# Nanobody mutations at a strand surface of casein kinase II subunit alpha

Casein kinase II subunit alpha is the catalytic subunit of a eukaryotic serine/threonine kinase. The modelled binding site lay mostly on its beta strands, where hydrophobic side chains sit among charged ones.

Target sequence: NSQRPKEYWDYEALDIEWGEQDGYEVLRKVGKGKYSEVFEGLRTGSEERCVIKILKPVRKKKIKREIKILQNLYGGPNIIKLLDVVRDDDSKTPSLIFEYVNNTDFRVLYPTLSDYDIRYYIFELLKALDFSHSRGIMHRDVKPHNIMIDHEKRQLRLIDWGLAEFYHPRMEYNVRVASRLVPQALEVGCH

The binder was a 121-residue nanobody, starting from this sequence: QVQLQESGGGLVQPGGSLRLSCAASGFTFSKYTMYWVRQAPEKGLEWVSTITRDSSLIYYKESVKGRFTVSRDNAKNTLYLQMNSLKPEDAAQYYCATLPSPLSLGSFDYRGQGTQVTVSS

Structure prediction before any mutation:
Amino acid sequence: NSQRPKEYWDYEALDIEWGEQDGYEVLRKVGKGKYSEVFEGLRTGSEERCVIKILKPVRKKKIKREIKILQNLYGGPNIIKLLDVVRDDDSKTPSLIFEYVNNTDFRVLYPTLSDYDIRYYIFELLKALDFSHSRGIMHRDVKPHNIMIDHEKRQLRLIDWGLAEFYHPRMEYNVRVASRLVPQALEVGCH
Amino acid sequence: QVQLQESGGGLVQPGGSLRLSCAASGFTFSKYTMYWVRQAPEKGLEWVSTITRDSSLIYYKESVKGRFTVSRDNAKNTLYLQMNSLKPEDAAQYYCATLPSPLSLGSFDYRGQGTQVTVSS
Repeated sequence: NSQRPKEYWDYEALDIEWGEQDGYEVLRKVGKGKYSEVFEGLRTGSEERCVIKILKPVRKKKIKREIKILQNLYGGPNIIKLLDVVRDDDSKTPSLIFEYVNNTDFRVLYPTLSDYDIRYYIFELLKALDFSHSRGIMHRDVKPHNIMIDHEKRQLRLIDWGLAEFYHPRMEYNVRVASRLVPQALEVGCH
Repeated sequence: QVQLQESGGGLVQPGGSLRLSCAASGFTFSKYTMYWVRQAPEKGLEWVSTITRDSSLIYYKESVKGRFTVSRDNAKNTLYLQMNSLKPEDAAQYYCATLPSPLSLGSFDYRGQGTQVTVSS
């Protein structure tokens, strides 16, 4: 990151280009976190399904950090694609719009996976992590809940970059934290 | 101005059936995704079913899938919920709902007064 333009890692300077919230409909709730609620949704114009992450009030830089990271990683192998950023006109509550993944809960899916399947998905996850690290970004929250798998399509996506950070040689963040998370994900994947 | 009026609740034995209706007025019903939600005593609102404006996509809470059928008649501004094989855990106040802002957190802002469904032997 020290070799990249300041605009790449200076997420506090991000000027968010807000999309139109009326282009999306909520279909059902699929998750809840400390800082967000996650829904399956529909893009009104195309009627394609999407995932809508509605963010609870947080500091602007935490929201901007996640958005900037997702923009910098867009198109990377097995990285969840951020399609749009919108906000509610009244409450100013921001929402992130992602590509849809027809995920099976890992507690249901993992017991059914063959040894080959497990190795396949571990390799797919490593593609996402390798790409992210090559772009100077650490996910920092790799766990089964953040690994979406559509087993019919053999498709994996690494999601929830809300704890991700830019790596800087002079920053306090410890590379060993990211390394410890990857082995844990591999251990869960071997069940 | 948005008005939703649920009806069709009542007392039924386990295994019985009820058909709920929701009359809508004060908005263009055919342009909105509609929801059924329910609330048991001392519990929060629980999502039950979703039907898109043209009925092209329909979703159910897992515990009611195969037993409940949601439908809508846009010409009559009416939403329906056919409930079959009712269980004691289905007992609740049932509401039809819509969202005035599609991306509001955790709330079904526009819902009716509800209709009570009681399941007992």

All structures and binding outcomes here were computed, and no affinity measurement backs them. Residues are numbered sequentially along each chain, not by an antibody scheme. Each step mutated the incumbent, the best design up to that point, and was compared with it.

## The CDR3 loop

Step 1 put isoleucine in place of Pro102 in CDR3. The predicted effect was large and positive, and the variant became the incumbent. The starting design had no reliable pose, whereas this one settled on the target, although Ile102 only grazed target Asp88. So small a contact hardly explains the gain; removing proline may have let the loop take a more suitable shape.

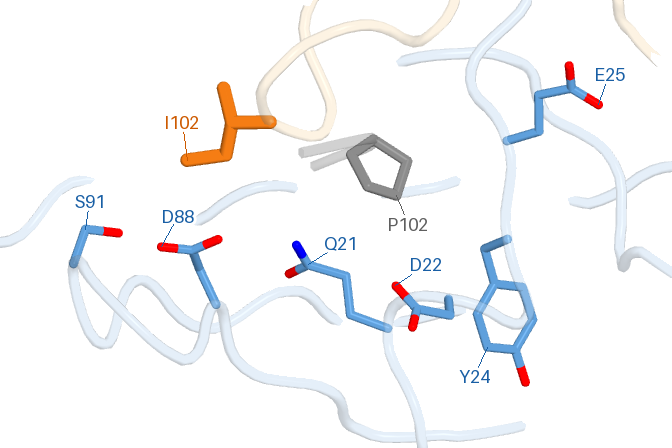
Isoleucine in place of Pro102 near target Gln21, Tyr24 and Asp88, with the old side chain gray, the new one orange and target residues blue. Each close-up shows one of several predicted models, with close polar atoms joined by dashes; only those that persist from model to model count as bonds in the text.

Step 2, isoleucine in place of Leu103, had a negative predicted effect. Leucine had rested against target Gln21, Tyr24, Val26 and Ile54, while isoleucine lay against Asp88 and Thr93. Binder Ile102 took over part of the vacated surface, but binder Thr33 stopped packing against target Glu25. Branching nearer the backbone may have changed how the loop sat.

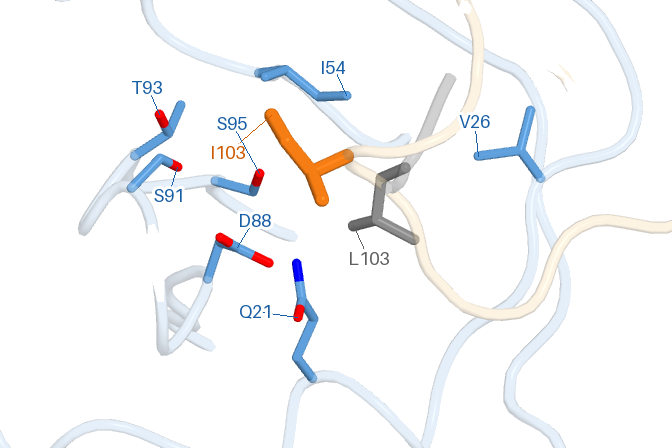
Isoleucine in place of Leu103, with target Gln21, Val26, Ile54, Asp88 and Thr93.

With leucine in place of Pro100, the step 3 variant was predicted to bind far more weakly. Proline had lain against target Val26, and without it the nanobody could not be placed reliably. Its ring may both fit that valine and brace CDR3.

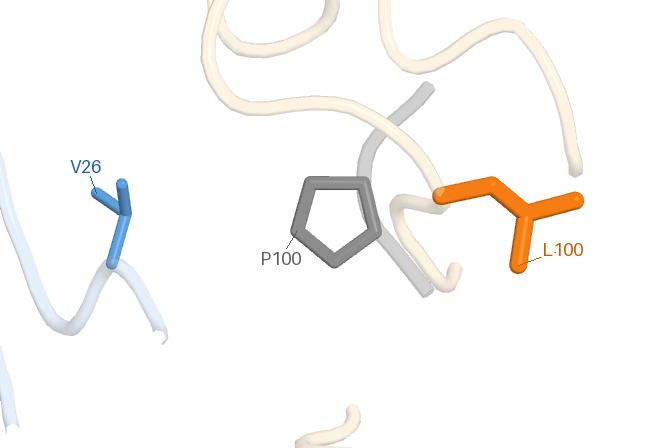
Leucine in place of Pro100, beside target Val26.

## The three loops around target Glu25 to Arg28

Step 4 combined lysine in place of Arg53 in CDR2 with methionine in place of Leu105 in CDR3, and the predicted effect was negative. Lysine preserved the salt bridge to target Glu47. Methionine kept leucine's contact with target Val26 but not those with Arg28 and Phe39. The pose moved, and binder Leu103 left Val26. Thinner packing is a plausible cause, though neither mutation was tested alone.

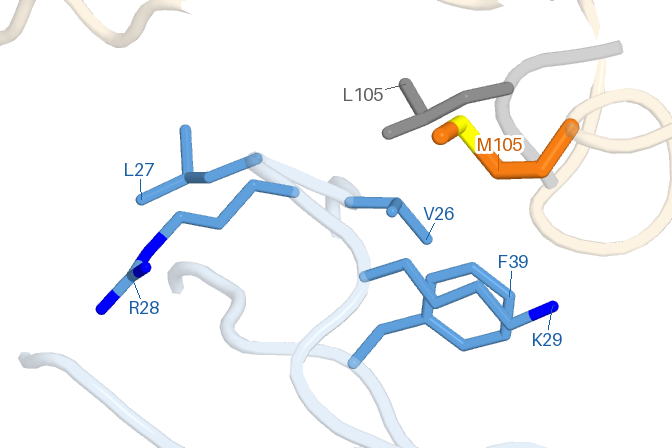
Methionine in place of Leu105, with target Val26, Arg28 and Phe39.

Step 5 put leucine in place of Thr50 in CDR2 and phenylalanine in place of Leu103. This variant was predicted to bind much more weakly, and no dependable pose emerged. Thr50 had touched target Leu27 and hydrogen-bonded to its backbone, a bond leucine's side chain cannot make. That loss could not be separated from the change to Leu103's packing around target Tyr24 and Val26.

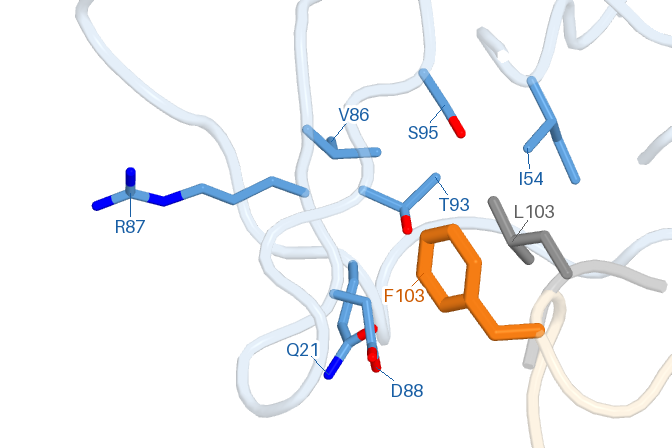
Phenylalanine in place of Leu103, with target Gln21, Ile54, Asp88 and Thr93.

In step 6, tryptophan in place of Tyr35 in CDR1 came with valine in place of Ile102. The predicted effect was strongly negative. Tyr35 had hydrogen-bonded to the backbone of target Val26, while Ile102 had only brushed target Asp88. The variant had no trustworthy pose, and either mutation could have contributed.

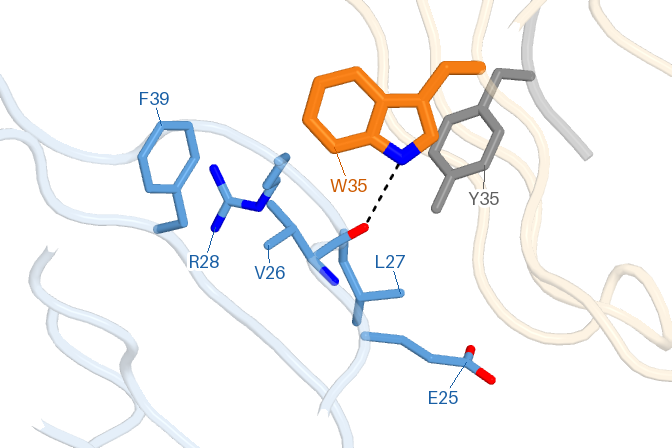
Tryptophan in place of Tyr35, with target Glu25, Val26, Leu27 and Arg28.

Step 7 introduced only phenylalanine in place of Tyr35, and the nanobody was predicted to bind far more weakly. The ring remained, but the hydroxyl that had bonded to the backbone of target Val26 was gone, as was any reliable pose. That hydrogen bond probably helped anchor the binder along the strand.

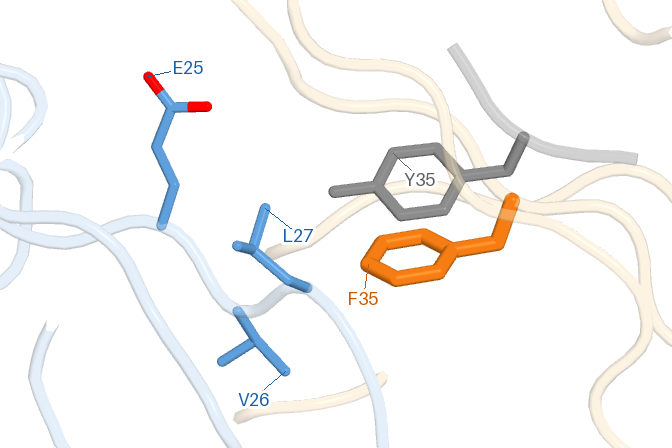
Phenylalanine in place of Tyr35, with target Glu25, Val26 and Leu27.

## The patch around target Leu27 and Leu42, and the CDR3 contacts

For step 8, isoleucine in place of Leu57 in CDR2, the predicted effect was negative. Isoleucine kept the contacts with target Leu42 and Arg49 and added Leu27, but the nanobody shifted. Although binder Ile102 gained packing, Thr33 lost its packing against target Glu25, and binder Leu103 left target Gln21 and Val26. The local gain apparently came at a greater cost elsewhere.

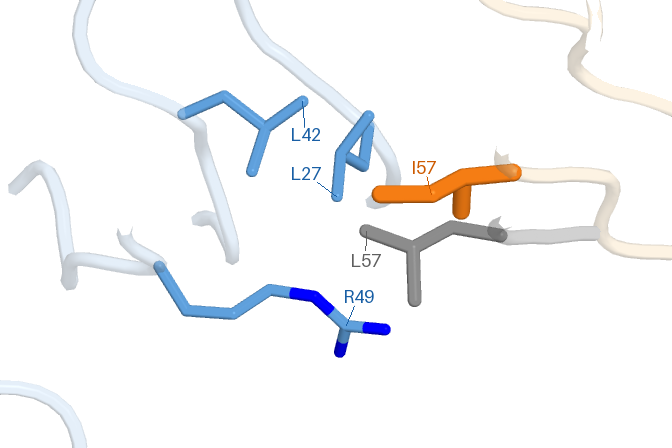
Isoleucine in place of Leu57, with target Leu27, Leu42 and Arg49.

Step 9 put isoleucine in place of Thr33 in CDR1. The variant was predicted to bind more tightly and became the incumbent, carrying Ile33 and Ile102. Isoleucine gave up threonine's hydrogen bond to target Glu25 but still lay against that residue and also reached Leu27. Binder Arg53 gained a salt bridge to Glu25, while binder Leu103 left target Ile54. Removing the hydroxyl may have freed the glutamate to pair with arginine.

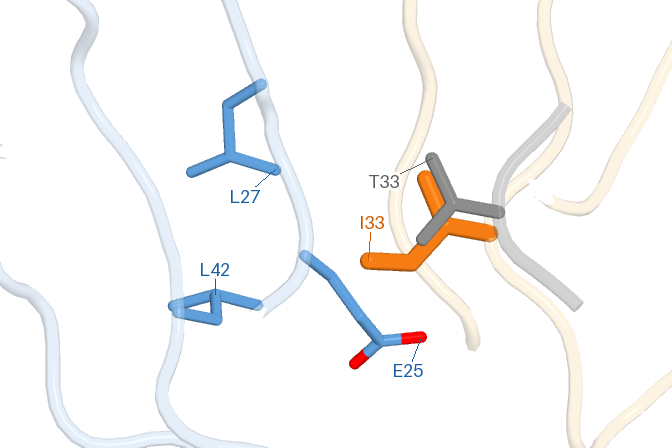
Isoleucine in place of Thr33, with target Glu25, Leu27 and Leu42.

Step 10 paired aspartate in place of Leu57 with leucine in place of Ser104 in CDR3, to a strongly negative predicted effect. Aspartate exchanged packing against target Arg49 for a salt bridge. Leu104 only skimmed target Glu37 and Phe39, whereas serine had sat against Phe39. Binder Tyr59 and Leu103 also lost packing. The new charge pair evidently did not offset these changes.

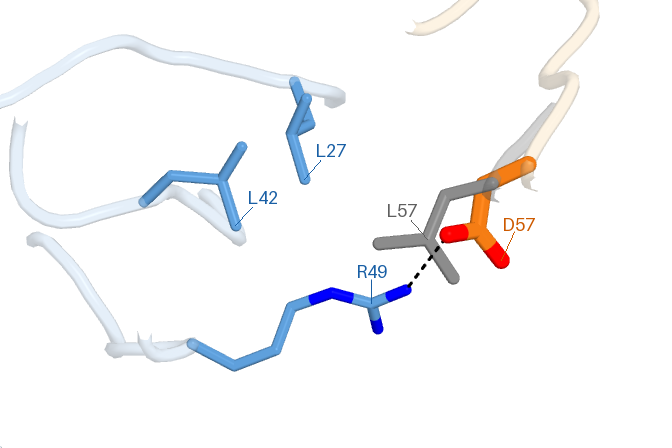
Aspartate in place of Leu57, with target Leu27, Leu42 and Arg49.

Glutamate in place of Ile33, in step 11, gave a design predicted to bind much more weakly. Isoleucine had rested on target Glu25 and Leu27; with glutamate, no reliable pose was found. A carboxylate would probably be unfavorable between an acidic side chain and a hydrophobic one.

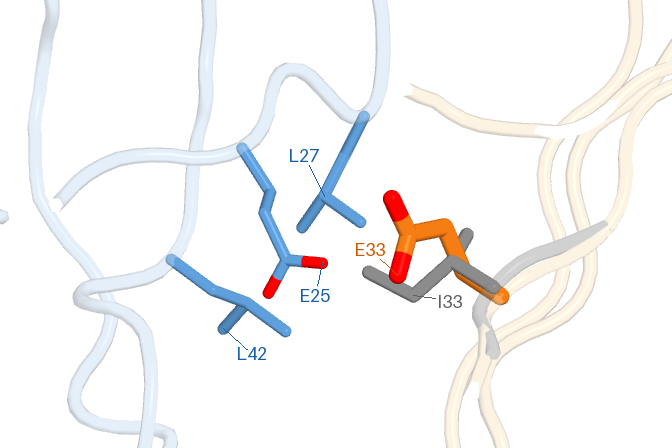
Glutamate in place of Ile33, overlaid on the earlier design's pose, with target Glu25, Leu27 and Leu42.

Step 12 put tyrosine in place of both Ile33 and Leu103, and the predicted effect was large and negative. Tyr33 kept target Glu25 but traded Leu27 for Leu42. Tyr103 left target Tyr24 and Ile52 for Ile54, Arg87, Asp88 and Thr93, hydrogen-bonding to Ser95 and the Thr93 backbone. The pose changed, however, breaking binder Arg53's salt bridge to target Glu47 and binder Tyr59's hydrogen bond to target Glu40. Those CDR2 losses may have outweighed the new bonds.

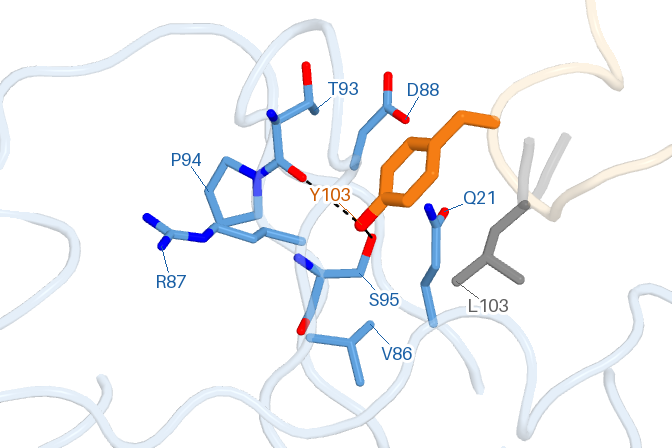
Tyrosine in place of Leu103, with target Gln21, Arg87, Asp88, Thr93 and Ser95.

## CDR1 and CDR2 along target Val26 to Arg28

In step 13, the nanobody with methionine in place of Thr50 was predicted to bind far more weakly. It had no dependable pose, like the earlier variant carrying leucine here. Both side chains are larger than threonine and lack its hydroxyl, suggesting that a close fit to target Leu27, the bond to its backbone, or both mattered.

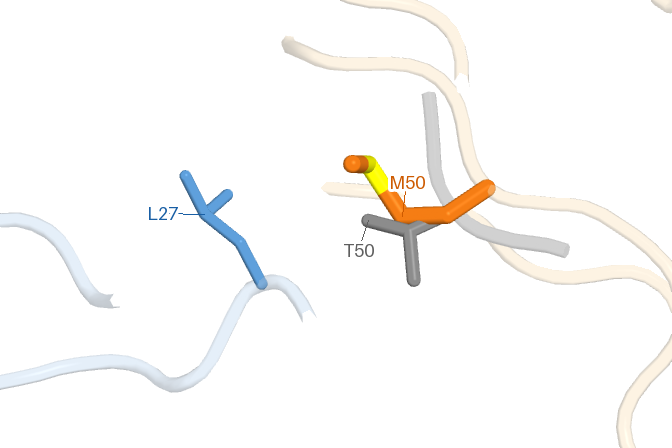
Methionine in place of Thr50, beside target Leu27.

Step 14, aspartate in place of Tyr59 in CDR2, had a strongly negative predicted effect. Tyrosine had spanned target Leu27, Arg28 and Glu40 and hydrogen-bonded to Glu40. Aspartate reached only Arg28, forming a salt bridge, and binder Ser104 lost contact with target Phe39. A short charged group seemed a poor substitute for the broad ring and its hydroxyl.

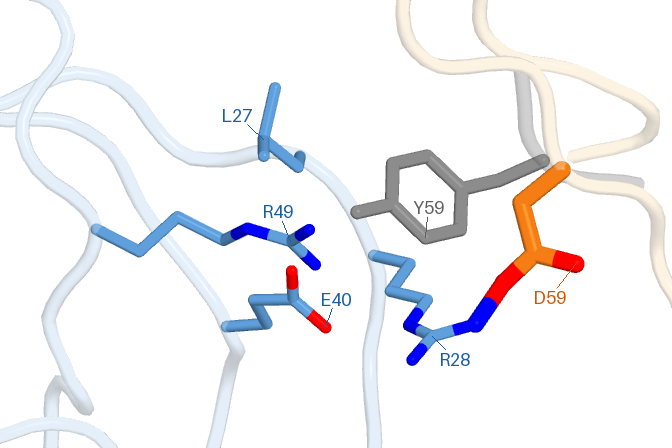
Aspartate in place of Tyr59, with target Leu27, Arg28, Glu40 and Arg49.

Step 15 tested tryptophan in place of Tyr35 alone, and the variant was predicted to bind more weakly. Tryptophan leaned on target Val26 without the backbone hydrogen bond, and CDR3 lost contacts with target Tyr24, Ile52 and Phe39 while gaining one with Asp88. A pose survived, unlike in step 6, but the two variants differed at both binder positions 33 and 102.

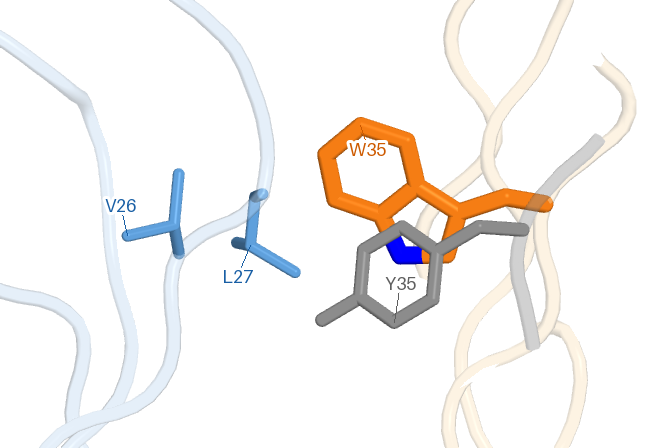
Tryptophan in place of Tyr35, with target Val26 and Leu27.

## CDR3 and the neighboring CDR1 contact

Step 16 combined phenylalanine in place of Leu103 with tyrosine in place of Leu105. The predicted effect was positive, and both mutations joined the incumbent. Phe103 kept target Gln21 and exchanged Tyr24 and Ile52 for Ile54, Arg87, Asp88, Thr93 and Ser95. Tyr105 kept target Val26 and exchanged Arg28 for Lys29 and Phe39. Binder Ser104 left Phe39, while binder Ile102 settled against target Tyr24, Glu25 and Val26. The rings may have spread the loop over more surface, but neither can be credited alone.

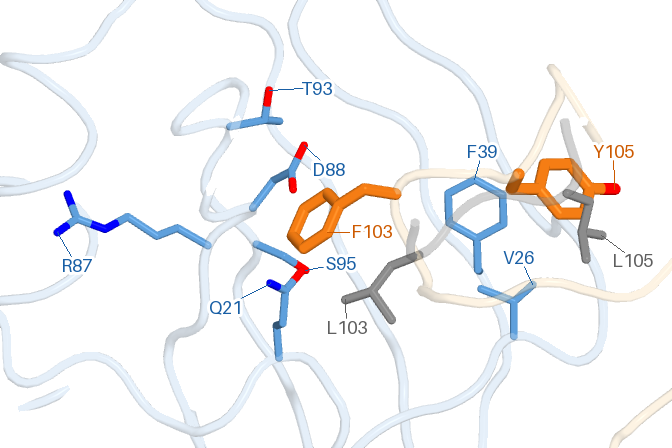
Phenylalanine in place of Leu103 and tyrosine in place of Leu105, with target Gln21, Val26, Phe39, Asp88 and Thr93.

With methionine in place of Phe103 and aspartate in place of Tyr105, the step 17 variant was predicted to bind more weakly. Methionine retained only target Thr93, aspartate made no lasting contact, and binder Ile102 moved from target Tyr24, Glu25 and Val26 toward Gln21. This was consistent with the rings supporting the packing of the whole loop.

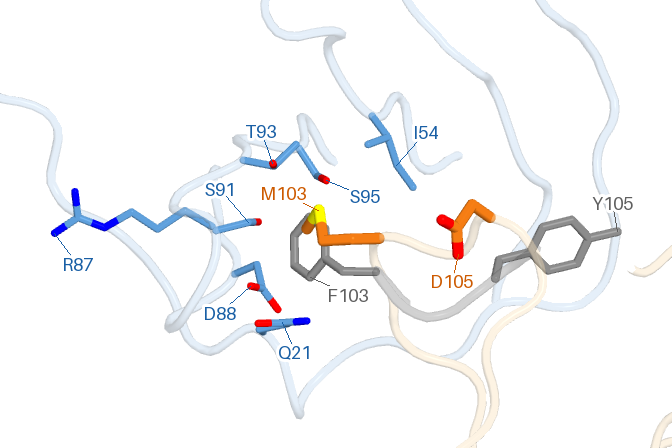
Methionine in place of Phe103 and aspartate in place of Tyr105, with target Gln21, Ile54, Asp88 and Thr93.

Step 18 put lysine in place of Ile33, with a large negative predicted effect. Isoleucine had lain against target Glu25, yet the opposite charge of lysine yielded no reliable pose. Since glutamate had fared similarly, the position probably tolerated neither charge well.

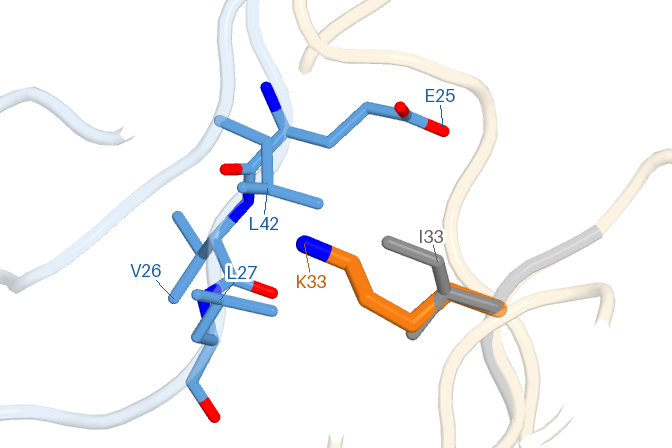
Lysine in place of Ile33, overlaid on the earlier design's pose, with target Glu25, Val26, Leu27 and Leu42.

## The whole interface

The best design came from step 16 and was predicted to bind far more tightly than the start. It carried isoleucine in place of both Thr33 and Pro102, phenylalanine in place of Leu103 and tyrosine in place of Leu105.

Final sequence: QVQLQESGGGLVQPGGSLRLSCAASGFTFSKYIMYWVRQAPEKGLEWVSTITRDSSLIYYKESVKGRFTVSRDNAKNTLYLQMNSLKPEDAAQYYCATLPSIFSYGSFDYRGQGTQVTVSS

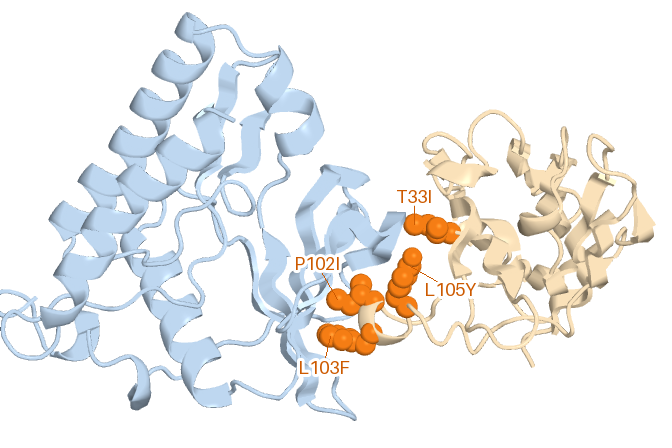
The final complex, with the target pale blue, the binder pale orange and the side chains that differ from the start as orange spheres.

The predictions favored a binder that held the backbone of target Val26 and Leu27 through the hydroxyls of Tyr35 and Thr50. Around these, uncharged Ile33 lay against target Glu25, binder Arg53 paired with target Glu25 and Glu47, and binder Leu57 rested on target Arg49. Binder Tyr59 covered target Leu27, Arg28 and Glu40, with framework Trp47 also against Arg28. In CDR3, they favored proline at 100, isoleucine at 102 and, as a pair, aromatic rings at 103 and 105.

They disfavored losing the hydroxyl at binder position 35 or 50, placing either charge at 33, and exchanging leucine for isoleucine at 57 or 103. Variants that traded packing for an aspartate salt bridge were also predicted to bind much more weakly, suggesting that close fit mattered more here than added charge pairs.